The site on this Bacillota aspartyl protease posed a problem of mixed chemistry. Acidic side chains lay beside exposed aromatic and aliphatic ones, and a glycine-rich loop offered mostly backbone, so a binder had to cover nonpolar surface without stranding polar groups. The binder was a nanobody, with residues numbered sequentially along each chain rather than by an antibody scheme.

Target sequence: MKLELVNRLLEVEMTISYKGKTKIIDKLVIDTGAAHTLISSDIVEEIGIYFENGDPLVSAYGIGGEEYSFRKPVDFIKLGTHEIPEMKLDFGNLDDWGINGLIGLDILMNGKFIIDLEKLELVQNH

Starting nanobody: QVQLVESGGGLVQAGGTLKLSCAASGSISSFLALAWYRQAPGKQRELVASILNGVSTRYADSVKGRFTISKDNAENTLYLRMNSLKPEDTAVYYCKALEQRDDEFVFYWGQGTQVTVSS

The two are predicted to dock like this:
Amino acid sequence: MKLELVNRLLEVEMTISYKGKTKIIDKLVIDTGAAHTLISSDIVEEIGIYFENGDPLVSAYGIGGEEYSFRKPVDFIKLGTHEIPEMKLDFGNLDDWGINGLIGLDILMNGKFIIDLEKLELVQNH
Amino acid sequence: QVQLVESGGGLVQAGGTLKLSCAASGSISSFLALAWYRQAPGKQRELVASILNGVSTRYADSVKGRFTISKDNAENTLYLRMNSLKPEDTAVYYCKALEQRDDEFVFYWGQGTQVTVSS
Repeated sequence: MKLELVNRLLEVEMTISYKGKTKIIDKLVIDTGAAHTLISSDIVEEIGIYFENGDPLVSAYGIGGEEYSFRKPVDFIKLGTHEIPEMKLDFGNLDDWGINGLIGLDILMNGKFIIDLEKLELVQNH
Repeated sequence: QVQLVESGGGLVQAGGTLKLSCAASGSISSFLALAWYRQAPGKQRELVASILNGVSTRYADSVKGRFTISKDNAENTLYLRMNSLKPEDTAVYYCKALEQRDDEFVFYWGQGTQVTVSS
């Protein structure tokens, strides 16, 4: 699948399904420096993904306010032709950074992806 | 357990320059994202500038061309250089960081530093 180089970042699209509803999410940054995937919570509200009591929550606190991420299993994700059922993803506020998420090693290693910087492609090696 | 501490604010005349610093108690190289926000009296907090993965910068339209975000991994410090300051830039300035720790994302906020621009 093609990678787009935008503002010095490698971006892709990915499909998320939650309780039978699907959405294609763009502006997802390939980030080998992230161990886990983080998705913007605002863009997935339309398919019913939001914080609910009992969801695992991580928060930071300071004079500037409180910010958090939550973890929720989704029906599946699909990146290119690779599908991961029942995947646990983190969701948090990324709206101010101009991206919709970070695709981390949890997805990239699971799919055994190759980042081809010459062709600007994300290739699955099995 | 990262703490962010802003400094370098103060009173400056319009047209002047300030450089804000945000010192981190941990390694700044581990942060996936760093940002500066500001909040003026009676207004909502707004993004001023951000840097993602140390390379991708973004600026609010109101500061584009005047402000520069940067970081120094050796000094564990995020910077905001503010040139051509205007009275409208008067606000408390906050730094924010996003860290990936093991299997979780952690956000950090600083306490803020006051910038006052006199006409």

All structures, and every gain, loss or lack of change described here, were computed rather than measured.

## Trial 1: Ser56

Alanine in place of Ser56 improved predicted binding and gave the new lead. The CDR2 serine had hydrogen-bonded to target Asn7; alanine gave up that bonding but still rested against target Asn7 and Leu9. Binder Ile51 also gained a backbone hydrogen bond to target Trp97, so a better-seated loop may have outweighed the lost hydroxyl.

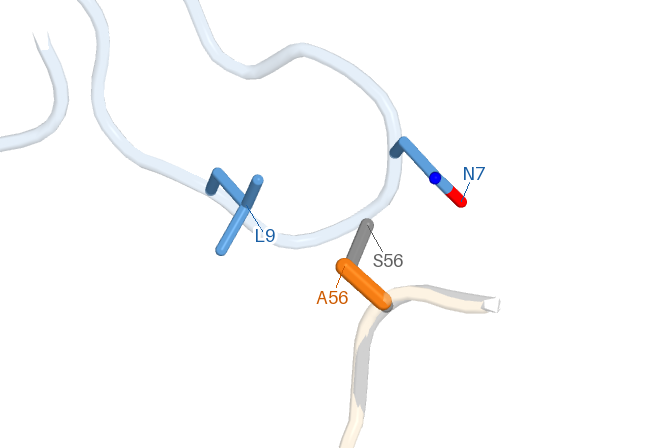
Alanine in place of Ser56 beside target Asn7 and Leu9, with the old side chain gray, the new one orange and target residues blue. Each close-up shows one of several predicted models, with close polar atoms joined by dashes; the text counts only contacts that most of the models share.

## Trial 2: Ile51 and Asp103

In this binder, glycine in place of Ile51 (CDR2) with glutamate in place of Asp103 (CDR3) reduced predicted binding. The positions kept their backbone hydrogen bonds to target Trp97 and Arg71, respectively, but binder Ala56 and Thr57 lost contacts with target Asn7. Glycine may have loosened CDR2, although neither substitution was tested alone.

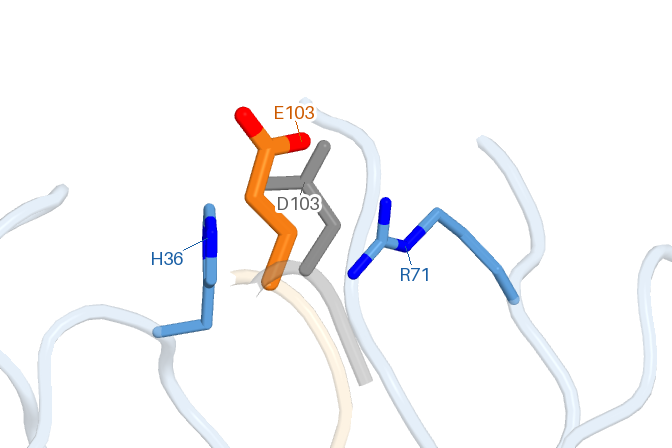
Glutamate in place of Asp103, with target His36 and Arg71.

## Trial 3: Leu34

Proline in place of Leu34 appeared, in the model, to hurt binding severely. The backbone of this CDR1 leucine had hydrogen-bonded to target Trp97, which proline only grazed. Hydrogen bonds from binder Ile51 to target Trp97 and binder Asn53 to target Asp31 also disappeared. Proline lacks an amide hydrogen and restricts the backbone, which probably disturbed this arrangement.

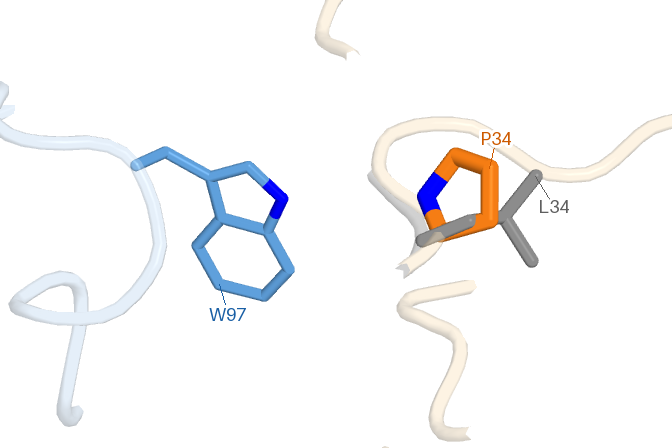
Proline in place of Leu34, with target Trp97.

## Trial 4: Leu34 and Asp103

What valine in place of Leu34 and isoleucine in place of Asp103 did together was reduce predicted binding. Both retained their backbone hydrogen bonds, yet binder Ile51, Asn53 and Thr57 lost bonds to target Trp97, Asp31 and Asn7, respectively. Either β-branched side chain could have shifted the fit.

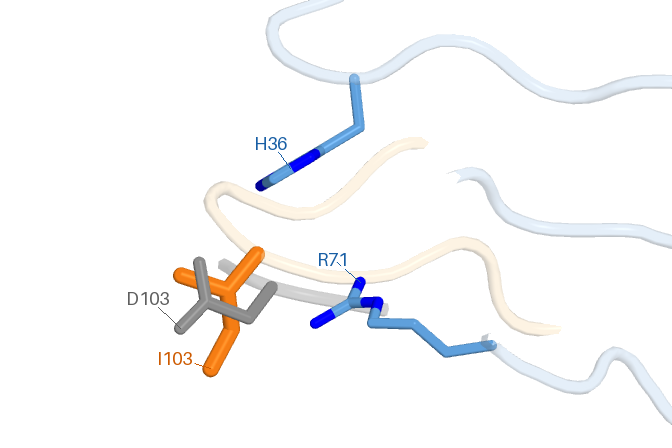
Isoleucine in place of Asp103, with target His36 and Arg71.

## Trial 5: Arg58

Leucine in place of Arg58 weakened computed binding. The CDR2 arginine had hydrogen-bonded to the backbone of target Asp95 and Asp96 while lying across target Trp97 and Gly98. Leucine, whose side chain cannot donate hydrogen bonds, kept only the Trp97 contact. Binder Tyr37 and Ser50 also lost their bonds to target Asp96, suggesting an interdependent polar network.

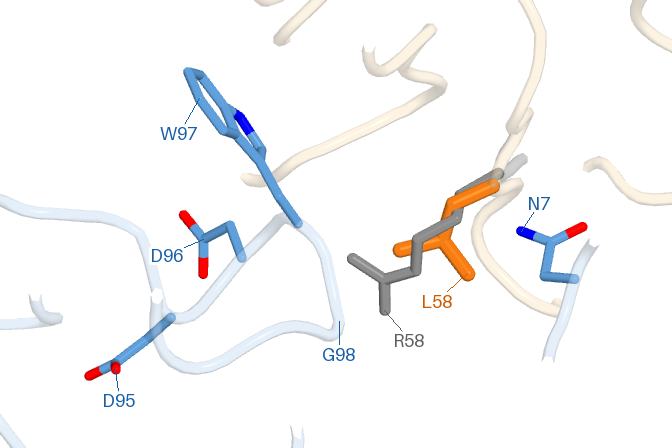
Leucine in place of Arg58, with target Asp95, Asp96, Trp97 and Gly98.

## Trial 6: Phe107

In this binder, tyrosine in place of Phe107 boosted predicted binding and joined Ala56 in the current lead. The CDR3 phenylalanine had touched target Ala60, Glu67 and Trp97. Tyrosine lay against target Glu67, Tyr68 and Asn93 and hydrogen-bonded to the Asn93 backbone. The gain plausibly came from adding a polar anchor while keeping the ring.

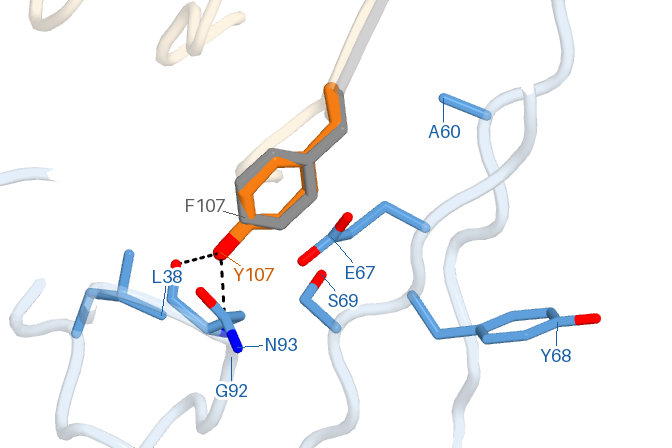
Tyrosine in place of Phe107, with target Ala60, Glu67, Tyr68 and Asn93.

## Trial 7: Glu104

Arginine in place of Glu104 seemed neutral for predicted binding and was not retained. Either CDR3 side chain leaned on target Val58, and neither formed a salt bridge, which may explain why reversing the charge mattered so little.

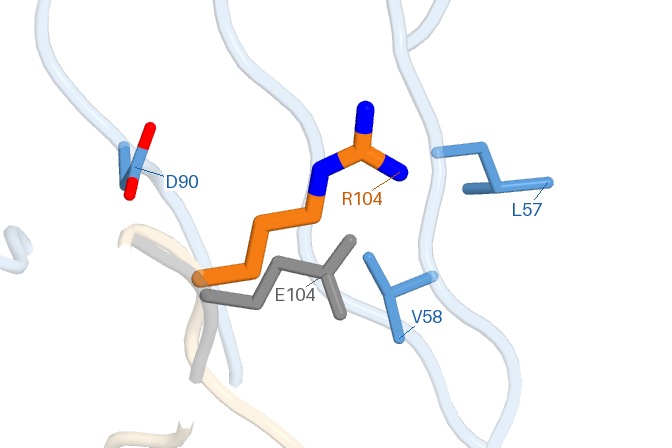
Arginine in place of Glu104, with target Leu57, Val58 and Asp90.

## Trial 8: Leu32

Lysine in place of Leu32 essentially left computed binding as it was, and the current lead stood. The CDR1 leucine had scarcely reached target Asp31 and Leu102, whereas lysine formed a salt bridge with the former and rested on the latter. The cost of stripping water from the charges may have cancelled the benefit of pairing them.

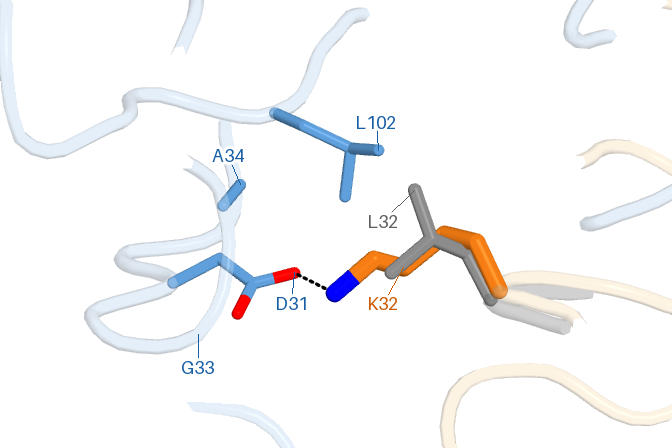
Lysine in place of Leu32, with target Asp31 and Leu102.

## Trial 9: Leu98

Methionine in place of Leu98 weakened predicted binding. The longer CDR3 side chain kept contact with target Trp97 and also reached target Leu38 and Leu94. However, backbone hydrogen bonds from binder Ile51 to target Trp97 and binder Phe105 to target Ser69 were lost. The extra reach may have displaced its neighbors.

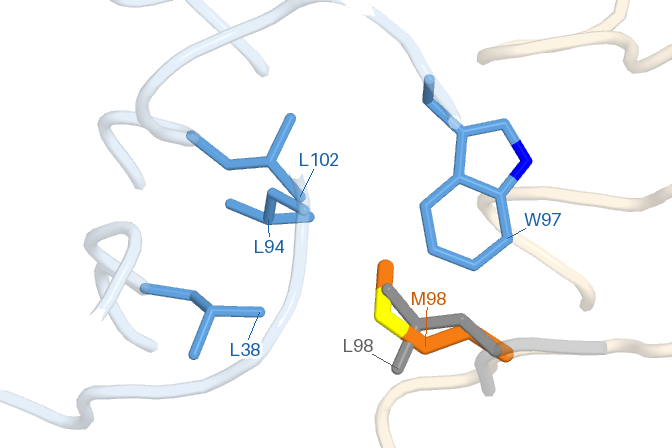
Methionine in place of Leu98, with target Leu38, Leu94 and Trp97.

## Trial 10: Lys96

In this binder, arginine in place of Lys96 reduced modelled binding. Both residues, at the base of CDR3, formed salt bridges with target Glu67 and Asp96. Elsewhere, binder Arg45 parted from target Gly64, and binder Ile51 lost its bond to target Trp97. Charge was conserved, so the bulkier guanidinium group was the likelier problem.

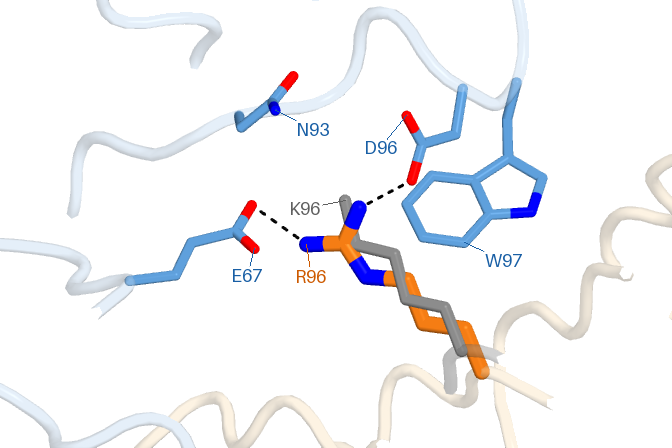
Arginine in place of Lys96, with target Glu67, Asp96 and Trp97.

## Trial 11: Val106

Aspartate in place of Val106 appeared to hurt predicted binding. This CDR3 position stayed against target Val58, and the only contact lost was between binder Ala56 and target Asn7. The contacts explained little, although a carboxylate beside a nonpolar side chain would be expected to carry a desolvation cost.

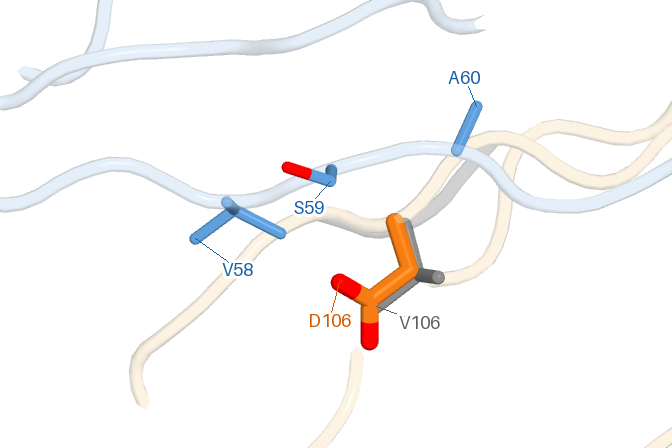
Aspartate in place of Val106, with target Val58, Ser59 and Ala60.

## Trial 12: Lys96

The effect of tyrosine in place of Lys96 was to reduce predicted binding sharply. The ring met target Trp97, but the salt bridges to target Glu67 and Asp96 vanished, as did hydrogen bonds made by binder Leu34 and Ser50. A bulky neutral residue probably left both target acids uncompensated and crowded the site.

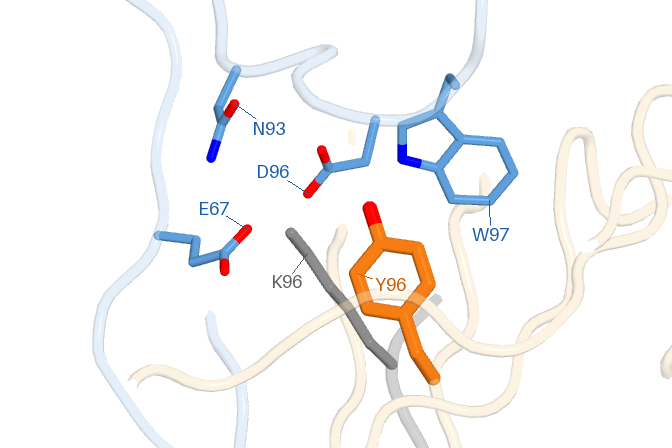
Tyrosine in place of Lys96, with target Glu67, Asp96 and Trp97.

## Trial 13: Tyr107

Methionine in place of Tyr107 greatly weakened computed binding. It touched target Ala60 and Glu67 and made a backbone hydrogen bond with target Tyr61, but surrendered tyrosine's contacts with target Tyr68 and Asn93. Binder Arg45 also lost its hold on target Gly64. A flexible thioether was apparently a poor replacement for a rigid ring bearing a hydroxyl.

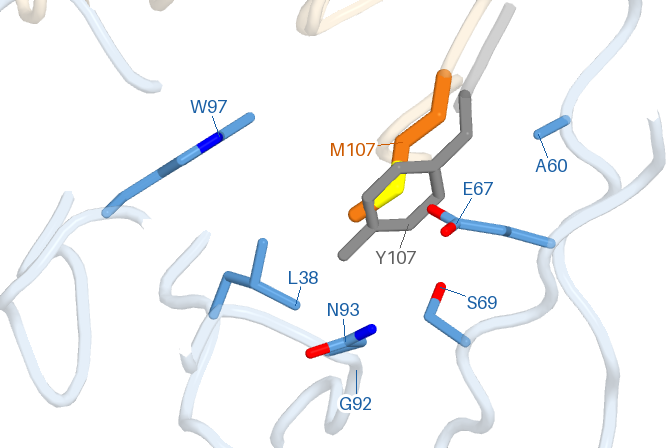
Methionine in place of Tyr107, with target Ala60, Glu67 and Asn93.

## Trial 14: Phe105 and Tyr107

In this binder, asparagine in place of Phe105 with leucine in place of Tyr107 reduced predicted binding severely. The phenylalanine had spanned target His36, Thr37, Leu38 and Asp90; asparagine touched Leu38 and hydrogen-bonded to the His36 backbone. Leucine, like methionine, lost target Tyr68 and Asn93. That loss might have sufficed, so the cost at binder position 105 remained uncertain.

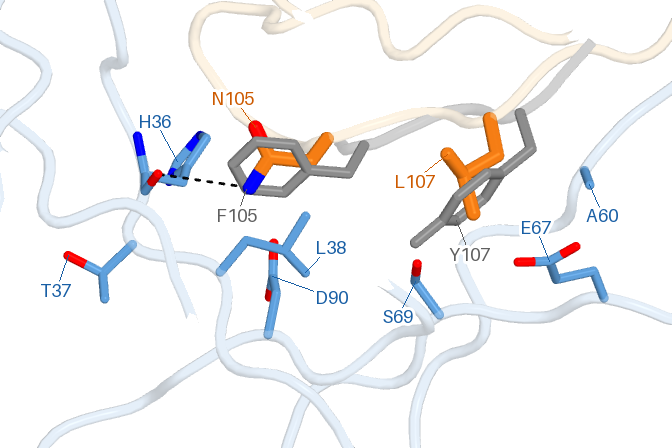
Asparagine in place of Phe105 and leucine in place of Tyr107, with target His36, Leu38, Ala60 and Glu67.

## Trial 15: Arg58

Histidine in place of Arg58 seemed to hurt modelled binding. Arginine in the current lead lay along target Trp97 and Gly98, whereas histidine merely brushed target Asp96. Binder Ile51 and Leu52 also lost contacts with target Trp97. Together with the leucine result, this suggested that the position needed arginine's reach.

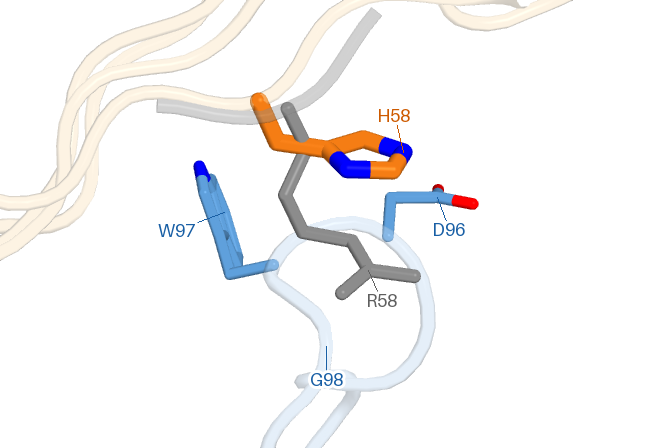
Histidine in place of Arg58, with target Asp96, Trp97 and Gly98.

## Trial 16: Ala33 and Gln100

What glycine in place of Ala33 and glutamate in place of Gln100 did together was boost predicted binding, and both were carried forward. In CDR1, glycine gave up most of alanine's contact with target Trp97. In CDR3, glutamate kept glutamine's contacts with target Ala34 and Ala35 and added packing against target His36, with hydrogen bonds to its side chain and backbone. These bonds offered a plausible explanation, but neither substitution was isolated.

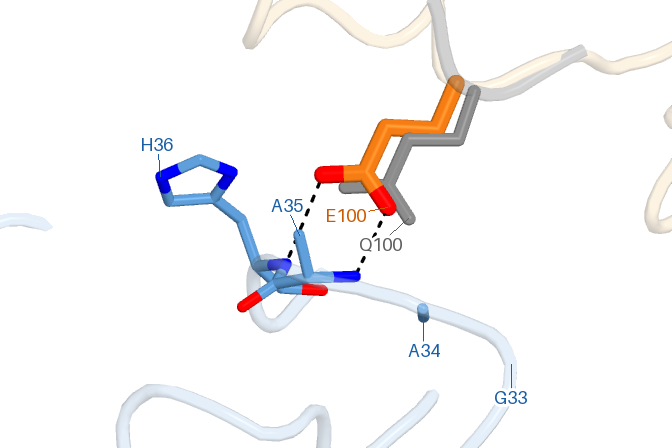
Glutamate in place of Gln100, with target Ala34, Ala35 and His36.

## Trial 17: Leu32 and Asp103

Lysine in place of Leu32 with glycine in place of Asp103 had no appreciable effect on predicted binding, and neither was kept. Where leucine had made only glancing contact, lysine paired with target Asp31, hydrogen-bonded to the target Gly33 backbone and touched target Ala34 and Leu102. Glycine preserved the backbone bond to target Arg71 but lost aspartate's contact with target His36. The substitutions may have been individually neutral or offset each other.

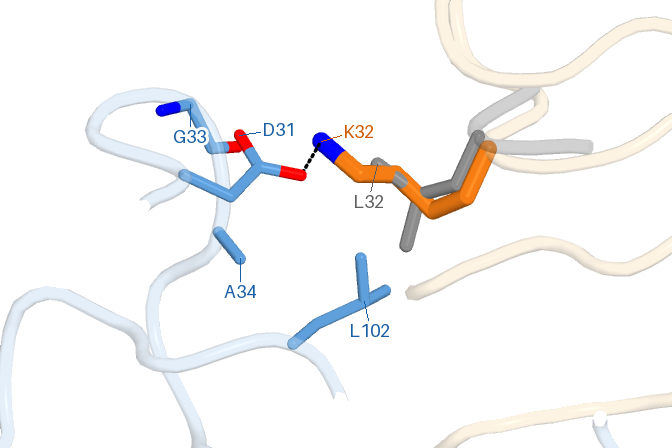
Lysine in place of Leu32, with target Asp31, Gly33, Ala34 and Leu102.

## Final design and preferences of the site

The best design came from trial 16 and was predicted to bind far better than the starting nanobody. It carried glycine in place of Ala33, alanine in place of Ser56, glutamate in place of Gln100 and tyrosine in place of Phe107.

Final nanobody: QVQLVESGGGLVQAGGTLKLSCAASGSISSFLGLAWYRQAPGKQRELVASILNGVATRYADSVKGRFTISKDNAENTLYLRMNSLKPEDTAVYYCKALEERDDEFVYYWGQGTQVTVSS

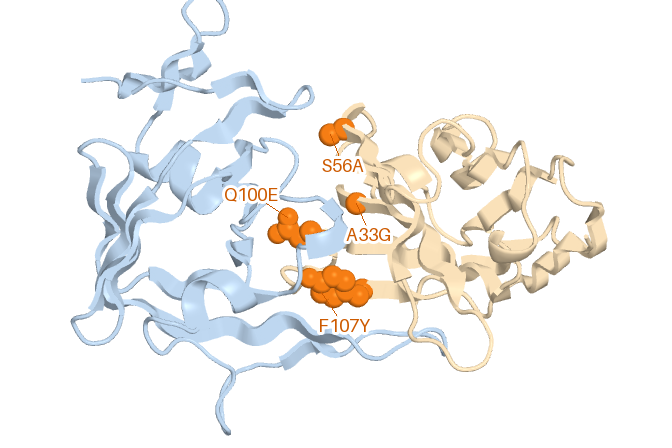
The final complex, with the target pale blue, the binder pale orange and side chains that differ from the start as orange spheres.

The predictions favored a binder that enclosed the target loop bearing Asp96 and Trp97. On the binder, this meant lysine at 96 to bridge target Glu67 and Asp96, a long hydrogen-bond donor such as arginine at 58, leucine rather than methionine at 98, and intact backbone bonds from Leu34 and Ile51 to target Trp97. Alanine was preferred to serine at binder position 56.

In CDR3, the predictions favored an aromatic ring at 107, ideally tyrosine bonded to the target Asn93 backbone. Binder Phe105 and Glu100, the latter accompanied by Gly33, suited the surface around target His36, although the evidence for each came from paired substitutions.

The models disfavored proline at binder position 34, larger residues at 96, shorter ones at 58, aspartate at 106 and loss of the ring at 107, while positive charge at 32 or 104 brought no benefit. A new local contact generally failed to improve predicted binding when the surrounding hydrogen bonds were lost in exchange.